Target, a bacterial methylated-DNA--protein-cysteine methyltransferase: MTHTASHALPARRTTGDALVQGVIDTPLGPLTALASDEGLMGLWFGDQLHSPGMLEAPVDDAQRWIAQAREELALYFAGRLREFKVPLAPRGTDFQEAVWRRLCAIRCGDTVSYGRIARELGSPQASRAVGAAVGRNPISVIVPCHRVIGENGTLTGYAGGLHRKQALLDIEGTALAPGARHEAQAQLL

Starting minibinder, 67 residues: MSEELKEKIKKFAEKYPEHYQEAEEIIQKAAKEGKADDDIYNYFVSIVGDYFTDEEIDEEFKYLANQ

The predicted pose of the binder on its target:
């Protein structure tokens, strides 16, 4: 029996699932979490691209998957966790979910290129759609879109900003090619 | 590039100045080094894909790569 990646995304939620939201504090800023009974559906930094904005779901910071994500993220940022176990239930098109599933297979400390993902999904038109799907990743950090870089080792952007992407890769011990860092000029006072 | 697209780009850059500046710098550097490949294009799509059509993205990417 062939083992598939343990990070496979679950089936689409059923009608009537209760959604709740909460906040998870991290060293990189607070995350807004969205969960159903099936799993974590969303995790967004407040200022990231593609954020859903204000959620209408009721607040329940003690919801079981939000609480588990909070505990696992605390361990992750402390350098003590390399694999998340919280159930994930993101919702998207079949193609988006295929891309996010492939992202979940990138191990902590590894990277993959956009081109590699597009080739593995088997379609020339997928190259543009892969970029769009990576950008729409609804579960920041845990679905590891920050692990996608250019094939030549170029550190590319991140919906949460390059500063956060660099910090996440540093926590994970990722080796980048010399000169791969993107450094914004800082004006000293 | 059309005046409509220029205005859309200006609005996006005003709303997301750090993301747009990062994209400009990455694309321009990659183009200068002969490395503005499909991965750089897909990165750009990952940033702007919700905000622009495919044609608009192609036009802006080419513009930035030629700066």
């Amino acid at each position: 029996m062939t083992h598939t990646a343990s990070h496979a995304l679950p089936a689409r939620r059923t009608t009537g699932d209760a959604l709740v939201q909460g906040v998870i504090d991290t060293p990189l800023g607070p995350l807004t979490a969205l969960a159903s009974d099936e799993g974590l559906m969303g995790l967004w930094f407040g200022d990231q691209l593609h954020s859903p904005g204000m959620l209408e779901a009721p607040v329940d910071d003690a919801q079981r998957w939000i609480a588990q994500a909070r505990e696992e993220l605390a361990l992750y940022f402390a350098g003590r966790l390399r694999e998340f176990k919280v159930p994930l239930a993101p919702r998207g098109t079949d193609f988006q979910e295929a891309v996010w599933r492939r992202l979940c297979a990138i191990r902590c400390g590894d990277t993959v290129s956009y081109g590699r993902i597009a080739r593995e999904l088997g379609s020339p038109q997928a190259s543009r759609a892969v970029g769009a799907a990576v950008g729409r990743n609804p579960i920041s950090v845990i679905v590891p879109c920050h692990r996608v870089i250019g094939e030549n080792g170029t550190l590319t952007g991140y919906a949460g900003g390059l500063h956060r992407k660099q910090a996440l890769l540093d926590i994970e011990g990722t080796a980048l090619a010399p000169g791969a860092r993107h450094e914004a000029q800082a004006q000293l006072l | 590039m059309s005046e409509e697209l220029k205005e859309k780009i200006k609005k996006f850059a005003e709303k997301y100045p750090e993301h747009y500046q990062e994209a400009e710098e990455i694309i321009q550097k990659a183009a200068k080094e002969g490395k503005a490949d499909d991965d750089i294009y897909n990165y750009f799509v990952s940033i702007v894909g919700d905000y622009f059509t495919d044609e608009e993205i192609d036009e802006e990417f080419k513009y930035l790569a030629n700066q």

The target site combined nonpolar surfaces at Leu49, Tyr114 and Leu162, exposed backbone, and the positive charges of Arg128 and Arg136. The binder met it mainly through helices 2 and 3. All structures and outcomes here were computed, not measured. Each round modified the incumbent, the best design so far, and substitutions carried forward only where stated.

## Round 1

Lys35Val and Asp39Leu replaced a loop lysine grazing target Asn152 and a helix 3 aspartate hydrogen-bonded to the backbone of target Tyr114, Gly115 and Glu151. Predicted affinity was compromised. No reliable pose emerged, possibly because leucine cannot form those bonds.

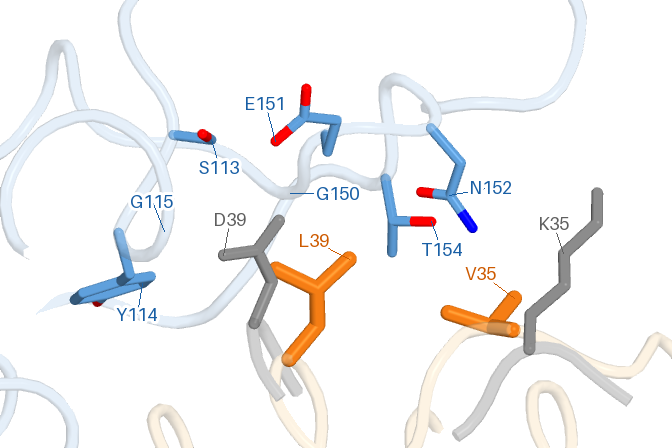
Asp39Leu and Lys35Val overlaid on the incumbent's pose, with old side chains gray, new ones orange, and target residues, including Tyr114, Glu151 and Asn152, blue. Only one of the repeated predictions is pictured each time, with dashes for its possible hydrogen bonds; the text follows the consensus of the predictions, so the two can differ.

## Round 2

Glu18Gln changed a helix 2 residue without steady target contact. Asn42Ala shortened a helix 3 residue that touched target Tyr114, Ser127 and Gly131 and hydrogen-bonded to the target backbone at Ser127 and Arg128. The modelled complex showed greatly improved binding, and both substitutions entered the incumbent.

Gln18 hydrogen-bonded to target His163, while Ala42 still rested against target Tyr114 and Ser127. The new bond, an easier fit for the small methyl group, or both may have outweighed the lost contacts.

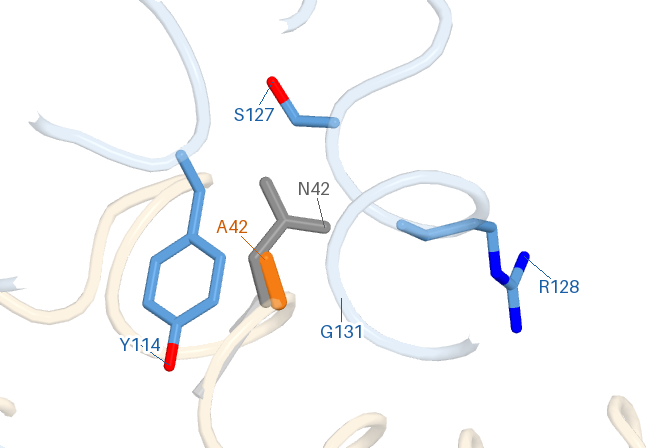
Asn42Ala beside target Tyr114, Ser127, Arg128 and Gly131.

## Round 3

Ile26Glu altered helix 2 where it met target Thr156, and Asp58Trp replaced a helix 4 residue then lacking a steady partner. The binder was expected to bind far less avidly. Glu26 only brushed target Thr154, and Trp58 made no lasting contact. Trading nonpolar packing for a charge may have hurt.

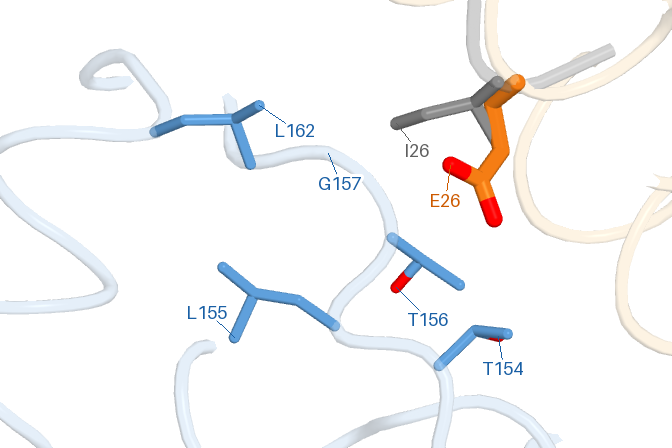
Ile26Glu near target Thr154 and Thr156.

## Round 4

Lys29Val and Ile47Lys replaced a helix 2 residue lying against target Glu183 and a helix 3 residue against target Leu49 and Tyr158. The predicted call was sharply reduced binding. The complex could not be modelled confidently, perhaps because burying lysine's charge in a hydrophobic patch is costly.

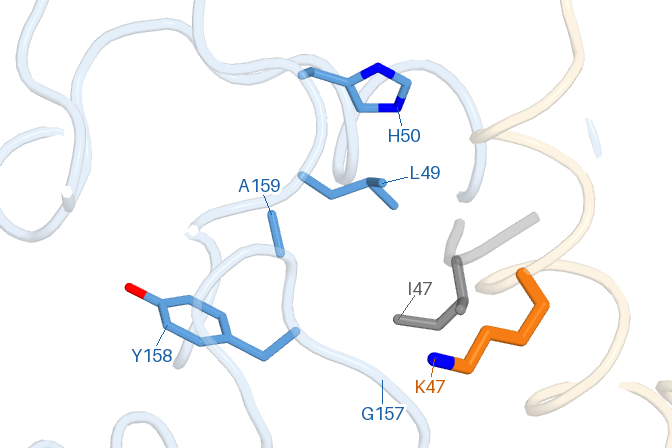
Ile47Lys near target Leu49 and Tyr158.

## Round 5

Glu33Asp shortened a helix 2 acid near the like-charged target Glu183, and Ile47Val trimmed the residue touching target Leu49 and Tyr158. They yielded a binder computed to grip less firmly than the incumbent. Asp33 had no steady partner, Val47 reached only target Leu49, and binder Tyr51 lost its contacts with target Leu49 and His50. Valine was probably too short to span the patch.

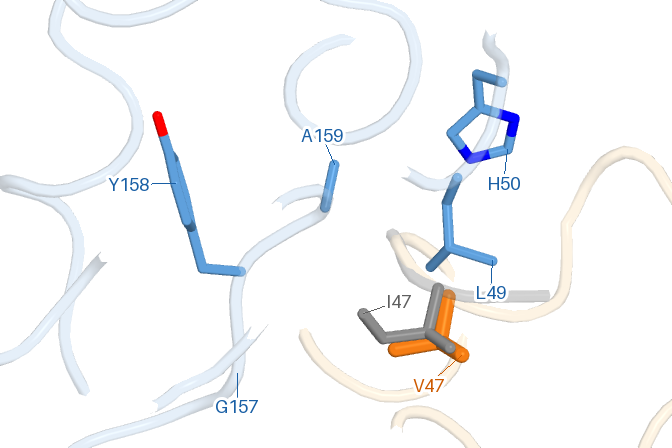
Ile47Val beside target Leu49, His50 and Tyr158.

## Round 6

Ile26Met changed the contact with target Thr156. Asp50Pro removed a loop aspartate that hydrogen-bonded to target His50 and formed a salt bridge with target Arg136. The complex was predicted to form less readily.

Met26 touched target Thr154 and Thr156. Pro50 kept the packing but neither polar bond, a plausible cost, and nearby binder residues Ile47 and Tyr51 also lost contacts.

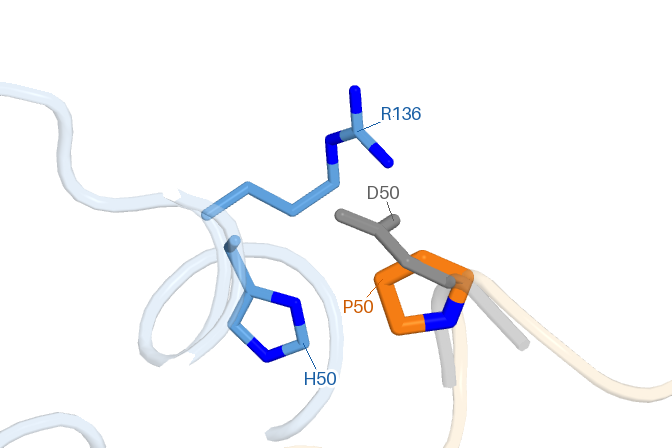
Asp50Pro with target His50 and Arg136.

## Round 7

Asp38Glu and Tyr41Ala both fell in helix 3, where the aspartate had grazed target Ser127 and the tyrosine had leaned on and hydrogen-bonded to target Arg128. Predicted affinity improved, and both substitutions were carried forward.

Glu38 formed a salt bridge with target Arg128, which Ala41 still touched. The longer acid probably reached the arginine more easily, perhaps helped by removal of the ring.

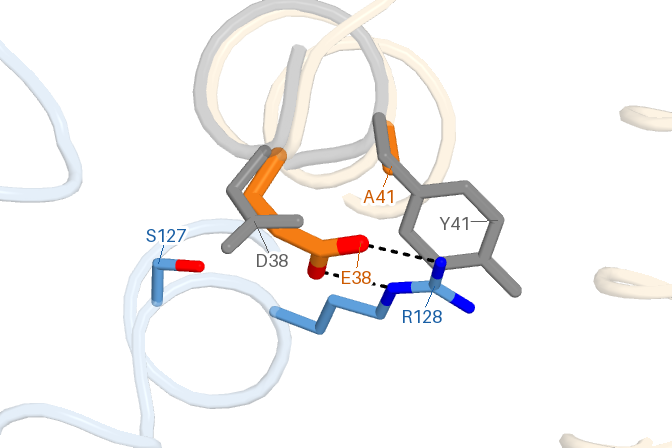
Tyr41Ala and Asp38Glu beside target Ser127 and Arg128.

## Round 8

Glu22Tyr replaced a helix 2 residue that touched target Leu162 and bonded to its backbone. Ala42Met enlarged the residue against target Tyr114 and Ser127. The modelled complex showed impaired binding.

Tyr22 spread onto target Leu155, Thr156 and Gly157, and Met42 onto target Ala118 and Val130, but binder Glu38 lost its salt bridge. The added bulk may have displaced more useful contacts than it supplied.

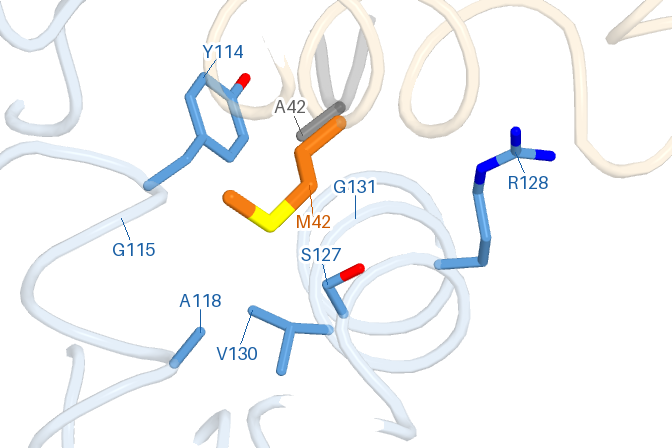
Ala42Met among target Tyr114, Ala118, Ser127 and Val130.

## Round 9

Lys10Glu in helix 1 and Glu60Ile in helix 4 replaced residues with no stable target contact. The binder was expected to bind about as before, so the incumbent stayed. Neither new side chain engaged the target, which likely explained the indifference.

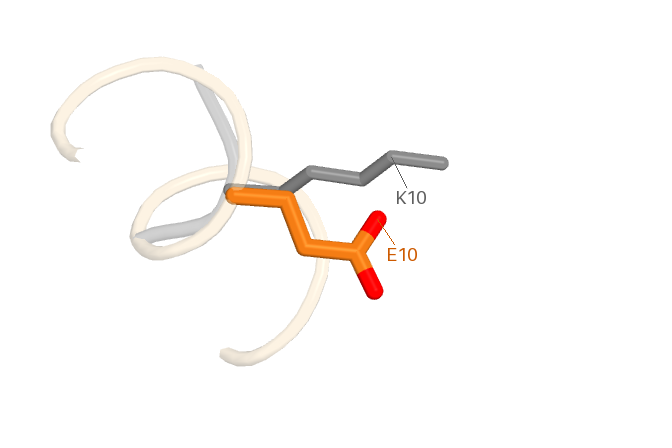
Lys10Glu, with no target residue near enough to draw.

## Round 10

Ala42Asn restored the original residue facing target Tyr114 and Ser127, while Phe61Tyr changed a helix 4 residue without a steady target partner. The predicted call was greatly reduced binding.

Asn42 regained its backbone hydrogen bonds, but the salt bridge from binder Glu38 to target Arg128 disappeared. Tyr61 remained unengaged. Taken with round 2, this suggested that compactness at position 42 mattered more than hydrogen bonding, though neither round isolated it.

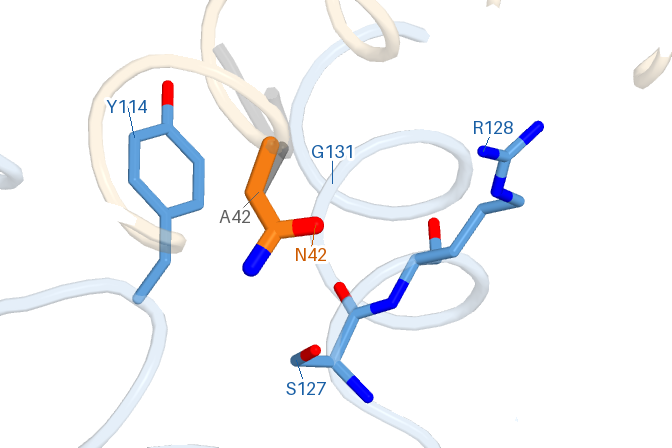
Ala42Asn near target Tyr114, Ser127 and Arg128.

## Round 11

Ala42Trp and Tyr43Met changed neighbours that both touched target Tyr114, the tyrosine also covering target Thr156 and Gly157. The resulting binder was computed to grip far less firmly.

Met43 kept the same partners, and Trp42 added target Gly115 and a hydrogen bond to target Ser127. However, binder Glu38 lost its salt bridge and binder Ser46 its bond to target His50, suggesting that the bulky indole shifted helix 3.

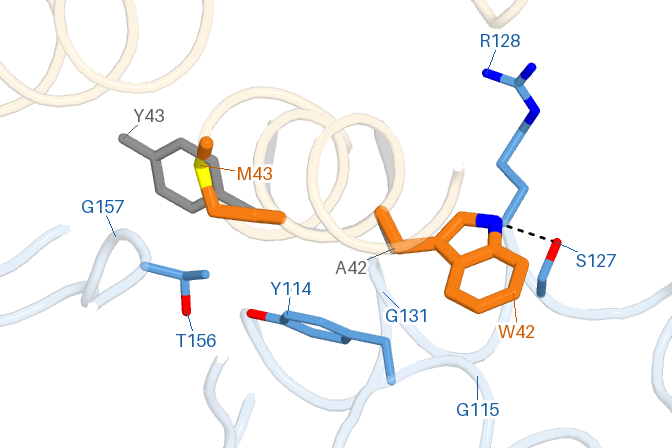
Ala42Trp and Tyr43Met with target Tyr114, Ser127, Thr156 and Gly157.

## Round 12

Tyr16Val shrank a loop residue resting on target Leu49, and Asp58Gln neutralized an aspartate that now formed a salt bridge with target Arg128. The complex was predicted to form less readily. Both partners were retained, but Gln58 offered only a hydrogen bond. Lost charge pairing or valine's smaller surface could have been responsible.

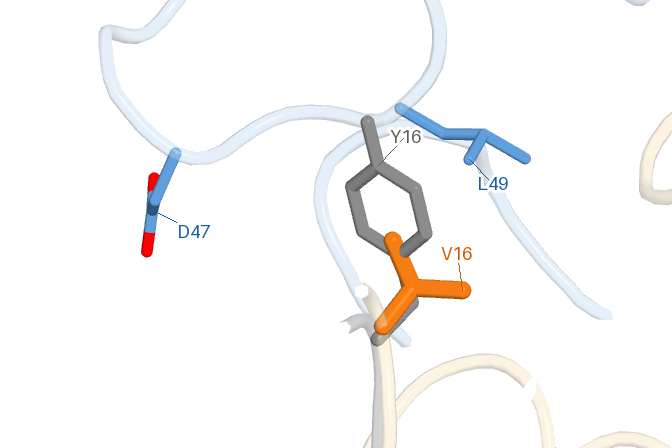
Tyr16Val near target Asp47 and Leu49.

## Round 13

Asp39Ile and Asp58His removed two carboxylates, the first bonded to the target backbone at Tyr114, Gly115 and Glu151, the second paired with target Arg128. Predicted affinity was severely compromised. There was no trustworthy pose to inspect, but as in round 1, a nonpolar side chain at position 39 may have removed an anchor.

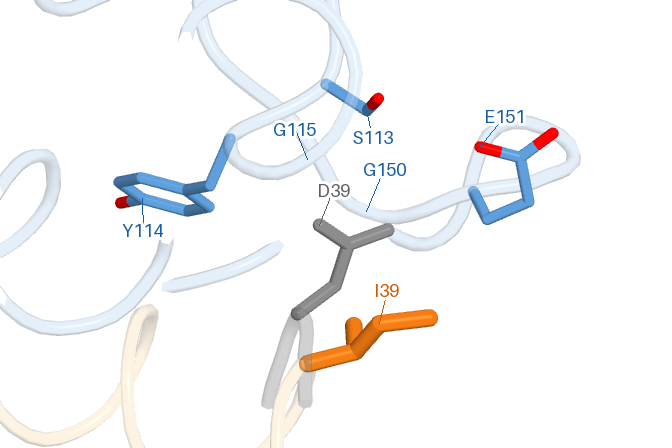
Asp39Ile overlaid on the incumbent's pose near target Tyr114, Gly115 and Glu151.

## Round 14

Ile26Gln replaced the residue against target Thr156, and Tyr51Leu a loop residue against target Leu49. The modelled complex showed strongly impaired binding. Gln26 kept its partner, but Leu51 lost steady contact, and binder Asp50 let go of target His50. The aromatic ring may have helped position this loop.

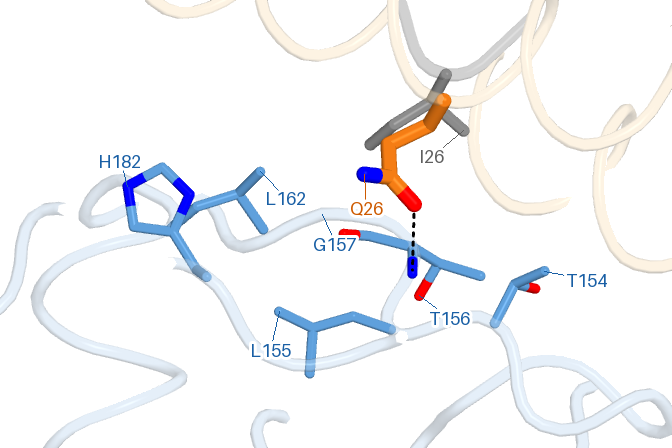
Ile26Gln near target Thr154, Thr156 and Leu162.

## Round 15

Ala42Pro and Phe44Leu altered helix 3, where the alanine met target Tyr114 and Ser127 and the phenylalanine had no steady target partner. The binder was expected to bind far less avidly.

Pro42 kept alanine's contacts and Leu44 gained none, while target Arg128 exchanged binder Glu38 for Asp54. Proline may have distorted the helix, or leucine disturbed the binder's own packing.

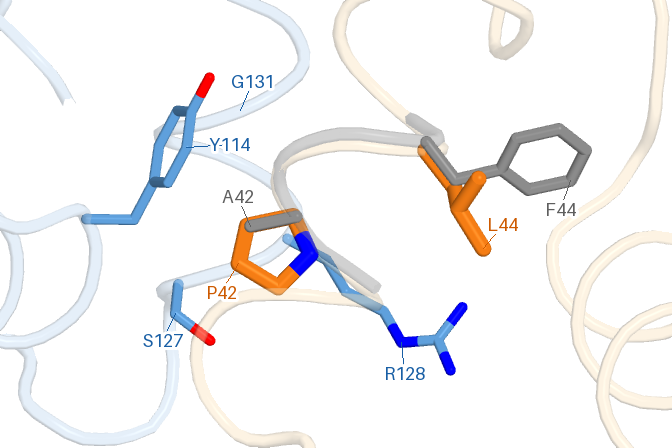
Ala42Pro and Phe44Leu with target Tyr114, Ser127 and Arg128.

## Round 16

His19Trp enlarged a helix 2 residue that touched target Leu49 and Ala159 and bonded to the latter's backbone. Asp39His replaced the backbone-binding aspartate. The predicted call was sharply reduced binding. No dependable pose resulted, so crowding by tryptophan and loss of the carboxylate both remained possible causes.

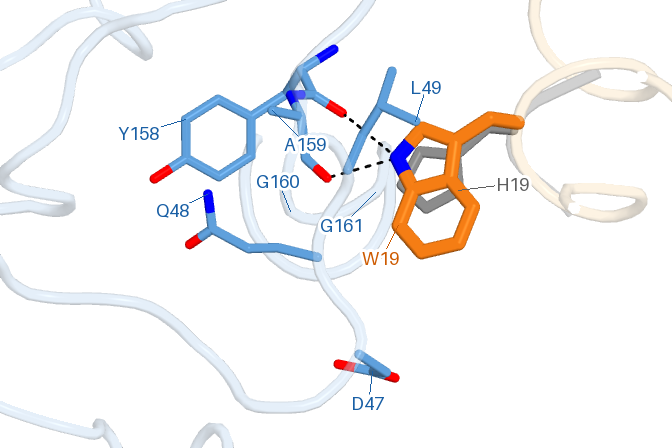
His19Trp near target Leu49, Tyr158 and Ala159.

## Round 17

Ala41Gln lengthened a residue touching target Arg128, and Asp50Tyr replaced the acid bonded to target His50 and Arg136. They yielded a binder computed to grip far less firmly.

Gln41 hydrogen-bonded to target Arg128, but binder Glu38 lost its bridge to that arginine as binder Asp54 gained one. Tyr50 retained only packing. As in round 6, surface contact seemed a poor substitute for the aspartate's polar bonds.

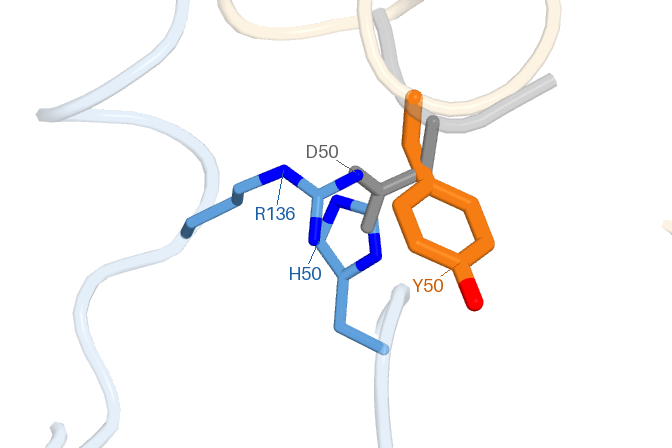
Asp50Tyr beside target His50 and Arg136.

## Round 18

Glu22Lys reversed the charge of the residue bonded to the backbone of target Leu162, and Ala42Leu added bulk against target Tyr114 and Ser127. The complex was predicted to form far less readily. Without a reliable pose, contacts could not explain this, though crowding at position 42 would fit earlier rounds.

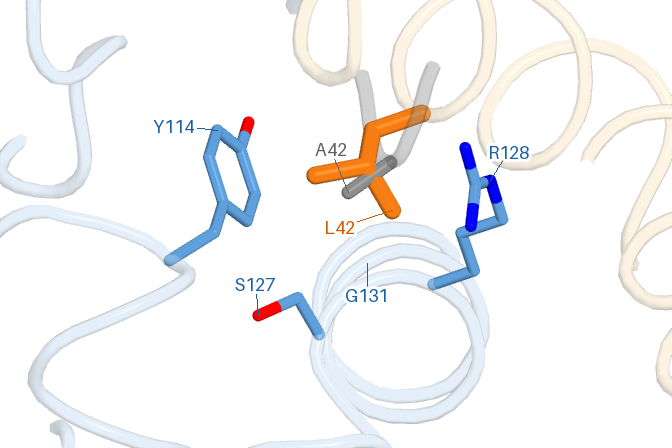
Ala42Leu near target Tyr114, Ser127, Arg128 and Gly131.

## The final design and the target's preferences

The best design came from round 7 and carried Glu18Gln, Asp38Glu, Tyr41Ala and Asn42Ala. Its interface was confidently modelled, and its predicted binding was far better than the starting design's.

Final sequence: MSEELKEKIKKFAEKYPQHYQEAEEIIQKAAKEGKADEDIAAYFVSIVGDYFTDEEIDEEFKYLANQ

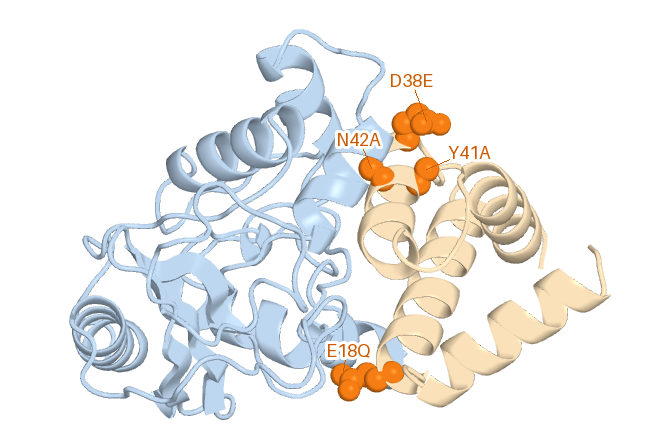
The final complex, with the target pale blue, the binder pale orange, and side chains differing from the start as orange spheres.

Because substitutions came in pairs, preferences at single positions remain inferences. The predictions favored a helix 3 with alanine at position 42, against target Tyr114 and Ser127. They also favored well-placed acids: Asp39 against the target backbone, Glu38 and Asp58 at target Arg128, Asp50 at target His50 and Arg136, and Glu22 at the backbone of target Leu162.

Around these, they favored keeping nonpolar or aromatic packing: binder Tyr16, His19, Ile47 and Tyr51 around target Leu49, and binder Ile26 and Tyr43 on target Thr156. They disfavored larger residues or proline at binder position 42, charge at 26 or 47, and removal of the carboxylates at 39 and 50. Extra contacts did not pay in any variant that also lost the salt bridge between binder Glu38 and target Arg128.